Client: The target is a MaoC-like domain-containing protein from Hyphomicrobiales: MSKRAYATGDVLFETTLLPTGRARVAQFSQATEDPNPIHVDDAFAARAGFKTVLQQGPMTTAQFARLLSDVVGAPALRVLDVTFTAPVYPEDSLTLRAEVTATSPRLACALSARKSDGTETARGIAELEVG

The starting binder is a nanobody: QVQLVESGGGLVQAGGSLRLSCAASRSNGLILIMGWYRQAPGKQRELVADIGIDGKTNYADSVKGRFTIARDNAKNTAYLQMNSLKPEDTAVYYCNALIDGPRSPELWGQGTQVTVSS

This is the structural model for those sequences.
């Protein structure tokens, strides 16, 4: 069992990330073989009504996984279920938060990602096997 | 997986109206753009109209003023109101969605026949 005690309402992390930047957005598309031009082609994004290319939603999922692993340890994560709710630009600074919602049968938490203006860009749940 | 469920096609006389609907099933991904393409026999598939998550619309020149696209983001559903229909609008209409996700960034519906008789 983990020696760290958790309680409903605990905030596991509330972290404001530096903007990802266009270079990393492009690198992520290459690394994941994501064919969607909205992430790499400003002209395509403009025709779709966006001011620039968009950051991939799955990058936010990856950051949740990293932050959870930093707190509870990498092998603990059993469920990570994230829904994307608004577009993210490469220059956005996201605040990611995890709040404990249950401690039994597994540690469960609610996840959120928000822009600096408060707009939710993702929400989710995670379940962790601690100890 | 996201699926697109289309409805609203059929046979109509010239000058008439039809309303197409396209509903996306539950998705963890963000549906960035929804719209319709159409394909008449022997022709290439062409864009009819699309609408972004922020409400920005695009229309083919041939349908401007006659067709209106709208979107209900809460229901993940787009609607194409087709007025003043002409025989040249006869085609299979395919719903299309662009989704922010790693596997299926672009999805297509099965198609809905629209037939406009003179």
């Amino acid at each position: 069992m983990s020696k760290r005690a958790y309680a409903t309402g605990d905030v596991l992390f509330e972290t404001t990330l530096l903007p990802t930047g266009r270079a990393r957005v492009a690198q992520f598309s290459q690394a994941t073989e994501d064919p969607n031009p909205i992430h790499v082609d400003d002209a395509f994004a403009a025709r779709a009504g966006f001011k620039t290319v968009l950051q991939q939603g799955p990058m936010t999922t990856a950051q949740f996984a990293r932050l959870l692993s930093d707190v509870v340890g990498a092998p603990a994560l059993r469920v990570l279920d994230v829904t994307f709710t608004a577009p993210v630009y490469p220059e956005d600074s996201l605040t990611l938060r995890a709040e404990v919602t249950a401690t039994s049968p597994r540690l469960a938490c609610a996840l959120s990602a928000r822009k600096s203006d408060g707009t939710e860009t993702a929400r989710g749940i995670a379940e962790l096997e601690v100890g | 997986q996201v699926q697109l469920v289309e409805s609203g096609g059929g046979l109509v006389q010239a000058g008439g109206s039809l309303r197409l609907s396209c509903a996306a099933s539950r998705s963890n991904g963000l549906i960035l753009i929804m719209g319709w393409y159409r394909q008449a026999p022997g022709k290439q598939r062409e864009l009819v109209a699309d609408i972004g998550i922020d409400g920005k619309t695009n229309y083919a020149d041939s349908v401007k003023g006659r067709f209106t696209i709208a979107r209900d983001n809460a229901k993940n559903t787009a609607y194409l109101q087709m007025n003043s229909l002409k025989p040249e609008d006869t085609a299979v209409y395919y719903c299309n969605a662009l989704i922010d996700g790693p596997r299926s960034p672009e999805l297509w519906g099965q198609g809905t026949q629209v037939t406009v008789s003179s």

Where do they meet?

Consultant: The site includes target residues Asp34 to His39, Phe44 to Phe50, Leu54 to Pro58, and a strand and loop from Asp81 to Pro87. All three of the nanobody's binding loops, the CDRs, reach it. Numbering runs sequentially along each chain, with no antibody scheme. Every structure and outcome here is computed, and none is measured.

Client: Is the binder predicted to hold the target more tightly with Leu30 to Lys in CDR1?

Consultant: No, predicted binding is far weaker, so the starting design remains the current lead. Leucine rests against target Phe84, Thr85, Ala86 and Pro87, whereas the lysine variant cannot be placed reliably. That largely nonpolar patch probably suits a charge poorly.

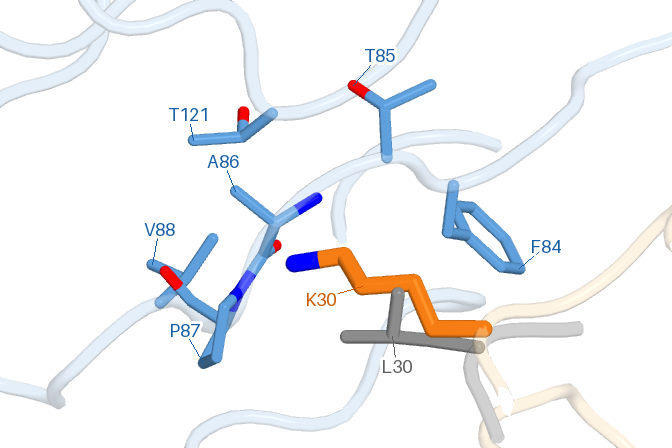
Leu30 to Lys is overlaid on the earlier pose near target Phe84 to Pro87, with the old side chain gray, the new one orange and target residues blue. These views use one predicted model apiece and draw its polar contacts as dashes; only those that persist from model to model count as bonds in the text.

Client: What does Leu98 to Asn in CDR3 do?

Consultant: It greatly strengthens predicted binding and gives a new lead. Leucine lies against target Asn36 and Phe44, while asparagine hydrogen-bonds to Asn36. Giving that target amide a polar partner plausibly outweighs the lost packing.

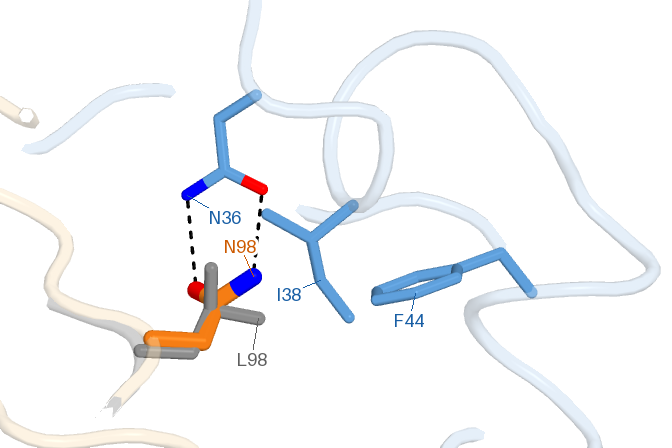
Leu98 to Asn is shown with target Asn36, Ile38 and Phe44.

Client: Suppose Asn28 to Ser is introduced in CDR1?

Consultant: Binding would probably weaken sharply, so Asn28 stays. It hydrogen-bonds to target Asp81, Thr83 and the Val82 backbone, and pairs backbone to backbone with Phe84. The serine variant has no dependable placement; its side chain may be too short for that network.

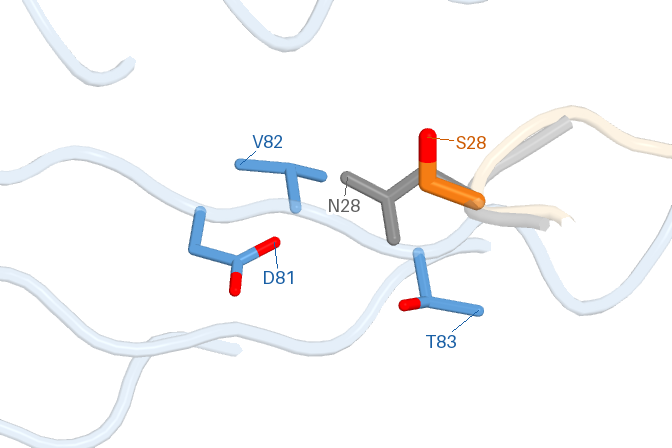
Asn28 to Ser is shown with target Asp81, Val82 and Thr83.

Client: Is tighter binding expected from Lys56 to Leu in CDR2?

Consultant: No, predicted binding is essentially unchanged, and the lead keeps lysine. Leucine still meets target Gly49 but gives up Ala48 and a hydrogen bond to the Arg47 backbone, suggesting those contacts add little overall.

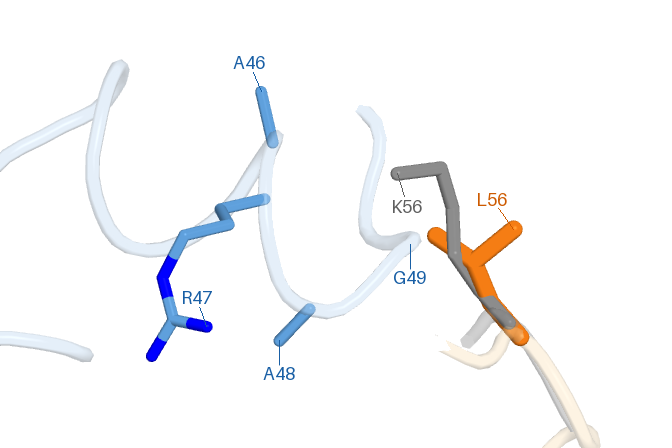
Lys56 to Leu appears beside target Ala46 to Gly49.

Client: What is the effect of Arg103 to Pro in CDR3?

Consultant: It strengthens modelled binding and is carried forward. Neither residue makes lasting contact with the target, so contacts don't explain the gain. Proline restricts the backbone and might steady the loop in a useful shape.

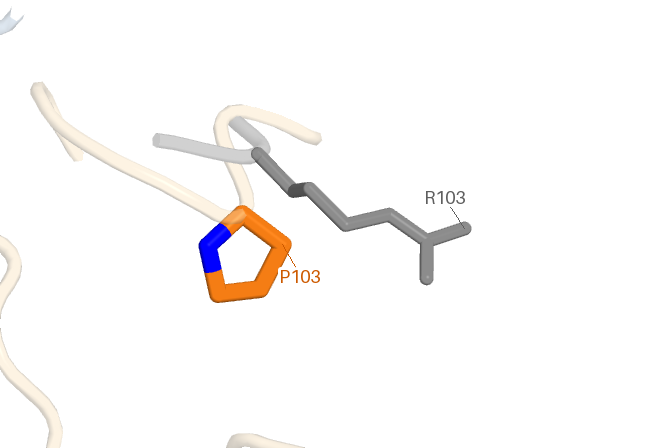
Arg103 to Pro is shown with no target residue near enough to draw.

Client: What if Asn28 to Ser is made in this new lead?

Consultant: Binding is again expected to fall steeply, and asparagine stays. Serine preserves the backbone bond with target Phe84 but loses the hydrogen bonds to Asp81 and Val82, along with the Val82 packing. Backbone pairing alone seems insufficient.

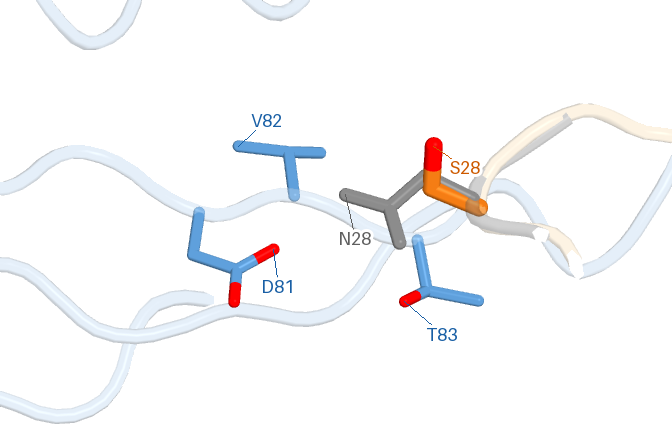
Asn28 to Ser appears beside target Asp81, Val82 and Thr83.

Client: Does Asp100 to Ser in CDR3 tighten predicted binding?

Consultant: No, it is predicted to be much weaker, so the lead stands. Aspartate hydrogen-bonds to target His39 and the Gly57 backbone and lies against Gln56. No trustworthy arrangement emerges with serine, which may lack the reach and charge this spot needs.

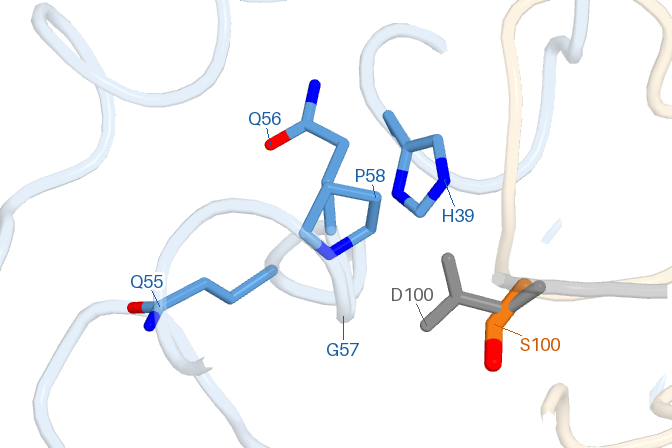
Asp100 to Ser is shown with target His39 and Gln55 to Pro58.

Client: What does Ile33 to Arg in CDR1 do?

Consultant: It severely weakens computed binding and is dropped. Isoleucine nestles against target Phe44 and Ala48, while arginine finds no steady partner. The binder shifts, bringing its Ile53 and Asn73 to target Thr85 but pulling its Asn28 off Asp81 and Val82. A long, charged side chain probably cannot fit that nonpolar spot.

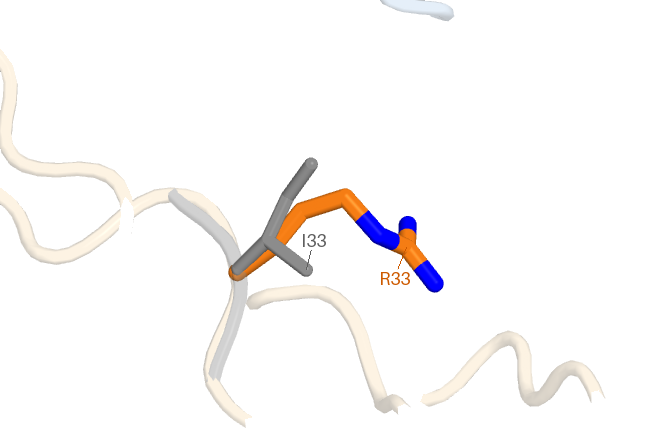
Ile33 to Arg is shown with the old binder overlaid on the new pose and no target residue within drawing range.

Client: Suppose Leu30 to Ile goes in?

Consultant: Binding would likely be far weaker, so leucine remains. Of the target stretch from Phe84 to Pro87, isoleucine holds only Ala86, and binder Lys56 loses target Ala48. Since both lysine and isoleucine fare badly, shape appears to matter as well as hydrophobicity.

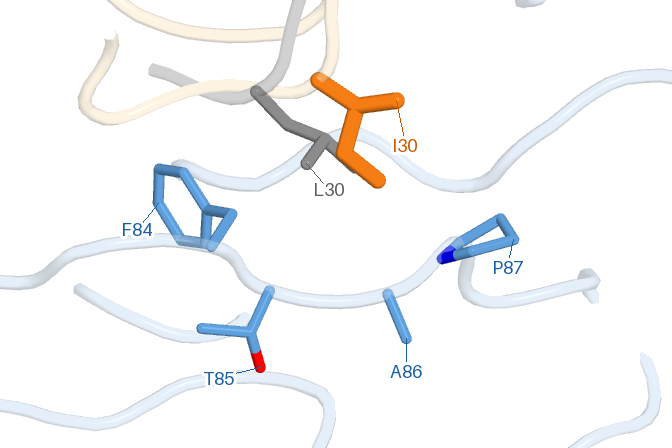
Leu30 to Ile appears beside target Phe84 to Pro87.

Client: Is the Leu32 to Pro variant, in CDR1, expected to bind more tightly?

Consultant: No, its predicted binding is far weaker, and it is set aside. Leucine sits against target Ile38 and Leu54, while the proline variant has no credible docked position. Proline may both shorten the reach and distort the loop.

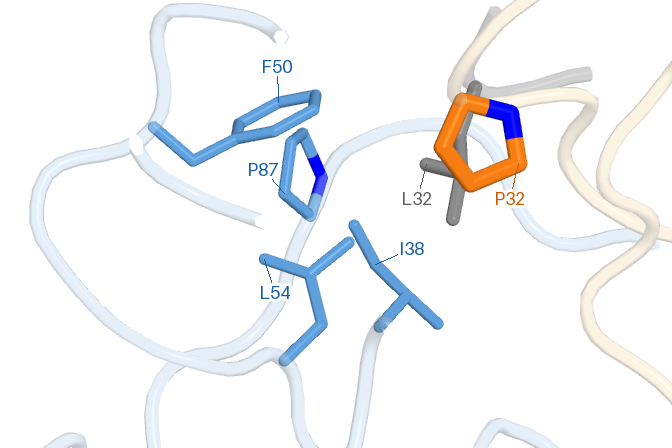
Leu32 to Pro is shown with target Ile38, Phe50, Leu54 and Pro87.

Client: What does the binder's Asp54 to Leu do in CDR2?

Consultant: It strengthens predicted binding and joins the lead. Aspartate only grazes target Phe50, whereas leucine settles against it, probably a better match for an aromatic ring. The gain comes even though binder Asp100 loses its hydrogen bond to target His39.

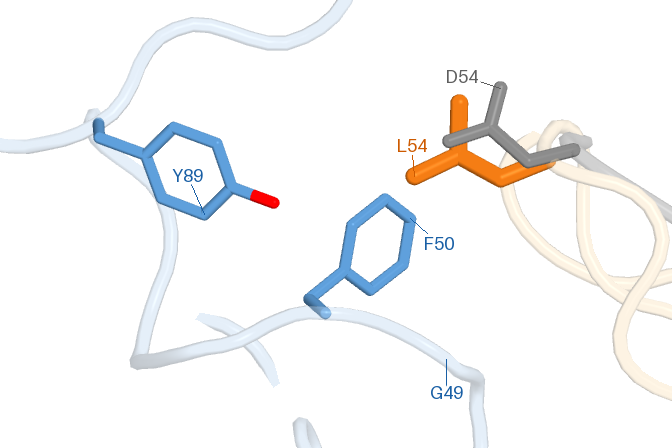
Asp54 to Leu is shown with target Gly49, Phe50 and Tyr89.

Client: What would happen with Asp100 to Lys?

Consultant: Binding would probably weaken greatly, so aspartate is kept. Lysine loses target Gln56 and the Gly57 backbone bond, merely brushing Asn36 and His39. The binder shifts, gaining contacts at target Phe44, Arg47 and Ala48 while its Asn28 leaves Asp81 and Val82. Together with the serine round, this suggests a need for a compact acidic group.

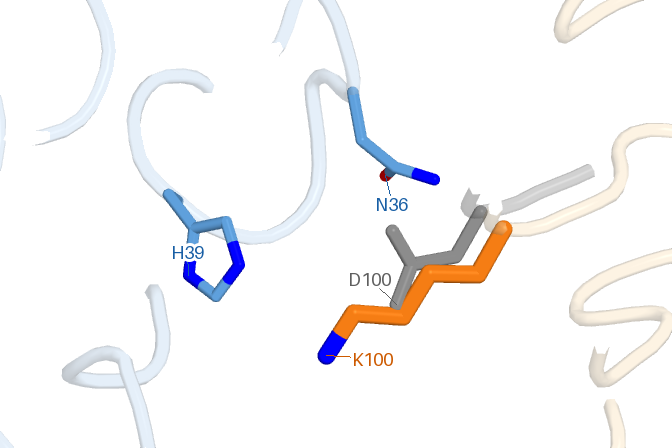
Asp100 to Lys appears near target Asn36 and His39, with the old binder overlaid on the new pose.

Client: Does Leu32 to Pro tighten modelled binding in the current lead?

Consultant: No, it is again predicted to be far weaker and is discarded. Proline keeps target Ile38 but trades target Leu54 for Phe50. Binder Ile33, Lys56 and Asn58 lose packing, although Asn98 gains target Phe44. Binder Asp100 regains its His39 bond but sits near the target's negative Asp34. The disturbance seems to spread across the interface.

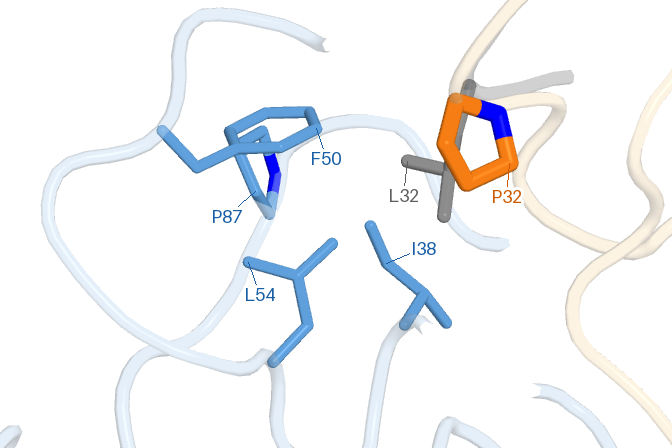
Leu32 to Pro appears among target Ile38, Phe50, Leu54 and Pro87.

Client: What does Pro105 to Gly in CDR3 do?

Consultant: Nothing notable; predicted binding holds steady and the lead is unchanged. Proline leans on target Pro35 and Asn36, while glycine only skims Asn36, so that packing looks dispensable.

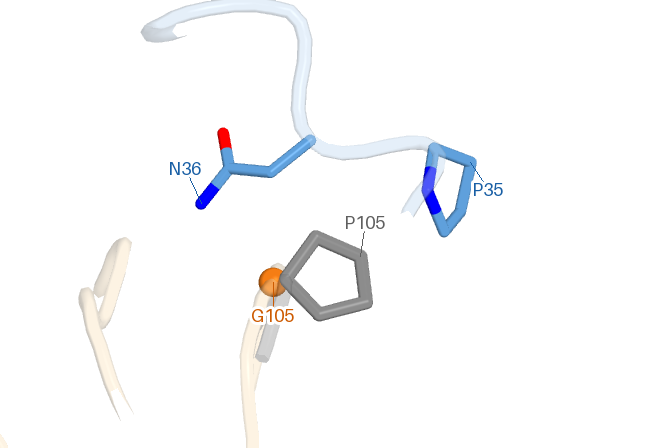
Pro105 to Gly is shown with target Pro35 and Asn36.

Client: Suppose Gly101 to Met is introduced in CDR3?

Consultant: Binding would probably weaken, so glycine stays. It lightly touches target Pro58 and Phe84, whereas methionine makes no stable contact. Binder Asp100 loses packing against target His39 and Gln56 and nears Asp34, despite gaining a His39 hydrogen bond, and binder Ser104 loses its Asp34 bond. The added bulk may reshape the loop.

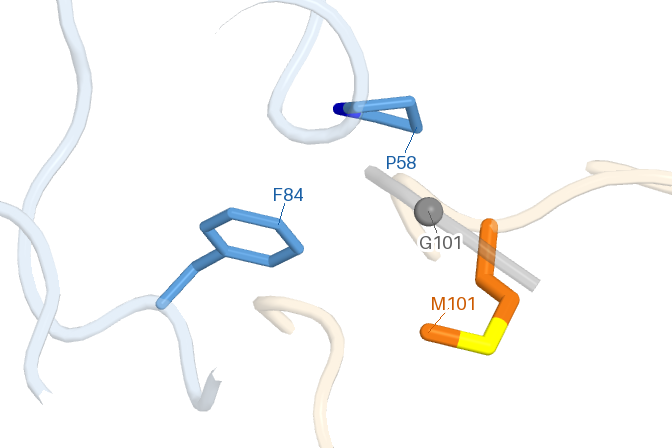
Gly101 to Met is shown with target Pro58 and Phe84.

Client: Is Leu32 to Ile predicted to give a tighter binder?

Consultant: No, computed binding is weaker, and leucine is retained. Like proline, isoleucine keeps target Ile38 but exchanges target Leu54 for Phe50. New contacts from binder Lys56, Asn98 and Asp100 don't compensate, which suggests that reaching target Leu54 matters.

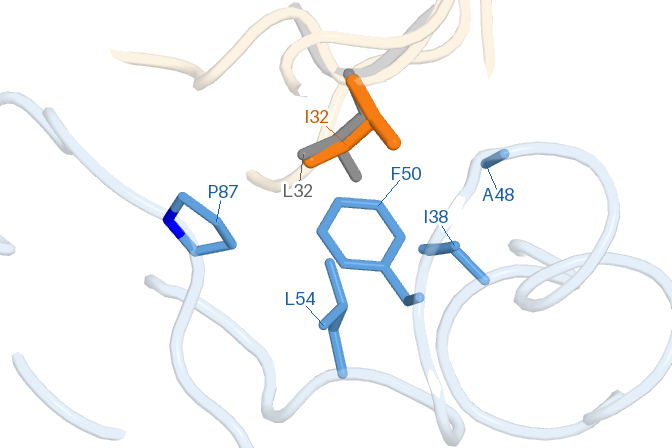
Leu32 to Ile appears with target Ile38, Phe50 and Leu54 among its neighbors.

Client: How does Ile99 to Trp in CDR3 affect binding?

Consultant: It weakens predicted binding drastically and is not adopted. The backbone hydrogen bond to target Asn36 survives, but binder Asn28 loses its bond to target Val82, and binder Asp100 its packing against His39 and Gln56. The large ring may disrupt these indirectly.

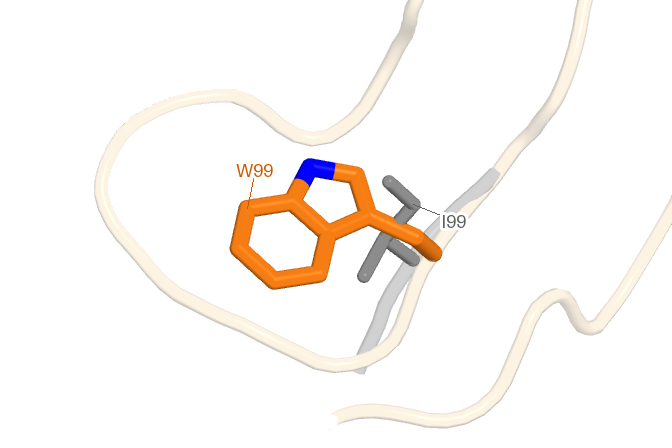
Ile99 to Trp is shown with no target residue close enough to include.

Client: What if Ser104 to Gly is made in CDR3?

Consultant: Probably little change at all, so the lead keeps serine. Its hydrogen bonds to target Asp34 and Asn36 disappear with glycine, perhaps cheaply because water can replace them.

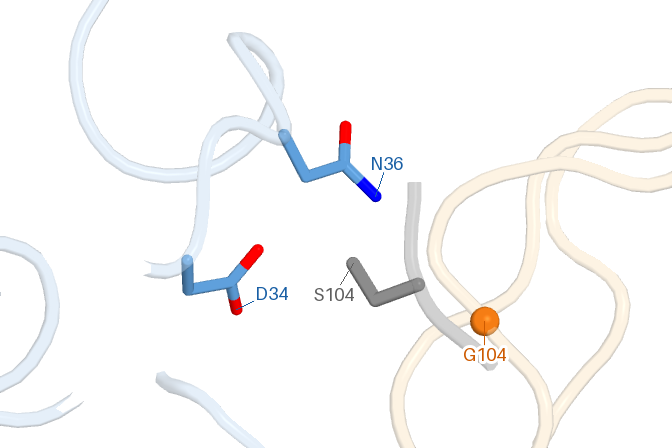
Ser104 to Gly is shown with target Asp34 and Asn36.

Client: Which design comes out best overall?

Consultant: The one with the substitutions Leu98 to Asn, Arg103 to Pro and Asp54 to Leu. It has a confidently modelled interface and is predicted to bind far better than the start: QVQLVESGGGLVQAGGSLRLSCAASRSNGLILIMGWYRQAPGKQRELVADIGILGKTNYADSVKGRFTIARDNAKNTAYLQMNSLKPEDTAVYYCNANIDGPPSPELWGQGTQVTVSS

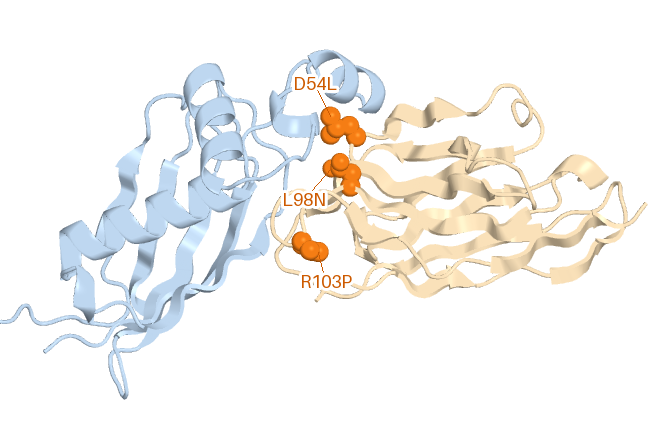
The whole complex shows the target in pale blue and the binder in pale orange, with substituted binder residues Leu54, Asn98 and Pro103 as orange spheres.

Client: What does this target want from a binder?

Consultant: The predictions favor closely fitted nonpolar side chains: binder Leu30 against target Phe84 to Pro87, Leu32 against target Ile38 and Leu54, Ile33 against target Phe44 and Ala48, and the binder's own Leu54 against target Phe50. They also favor specific polar partners: binder Asn28 for target Asp81 and Val82, Asn98 for target Asn36, and Asp100 for the target's Gly57 backbone. Proline is favored at binder position 103 without steady contact, while positions 56, 104 and 105 tolerate the substitutions tried.

In the binder, they disfavor positive charge at 30, 33 and 100, serine at 28 and 100, proline at 32, and extra bulk at 99 and 101. Even isoleucine is a poor stand-in for leucine at 30 and 32.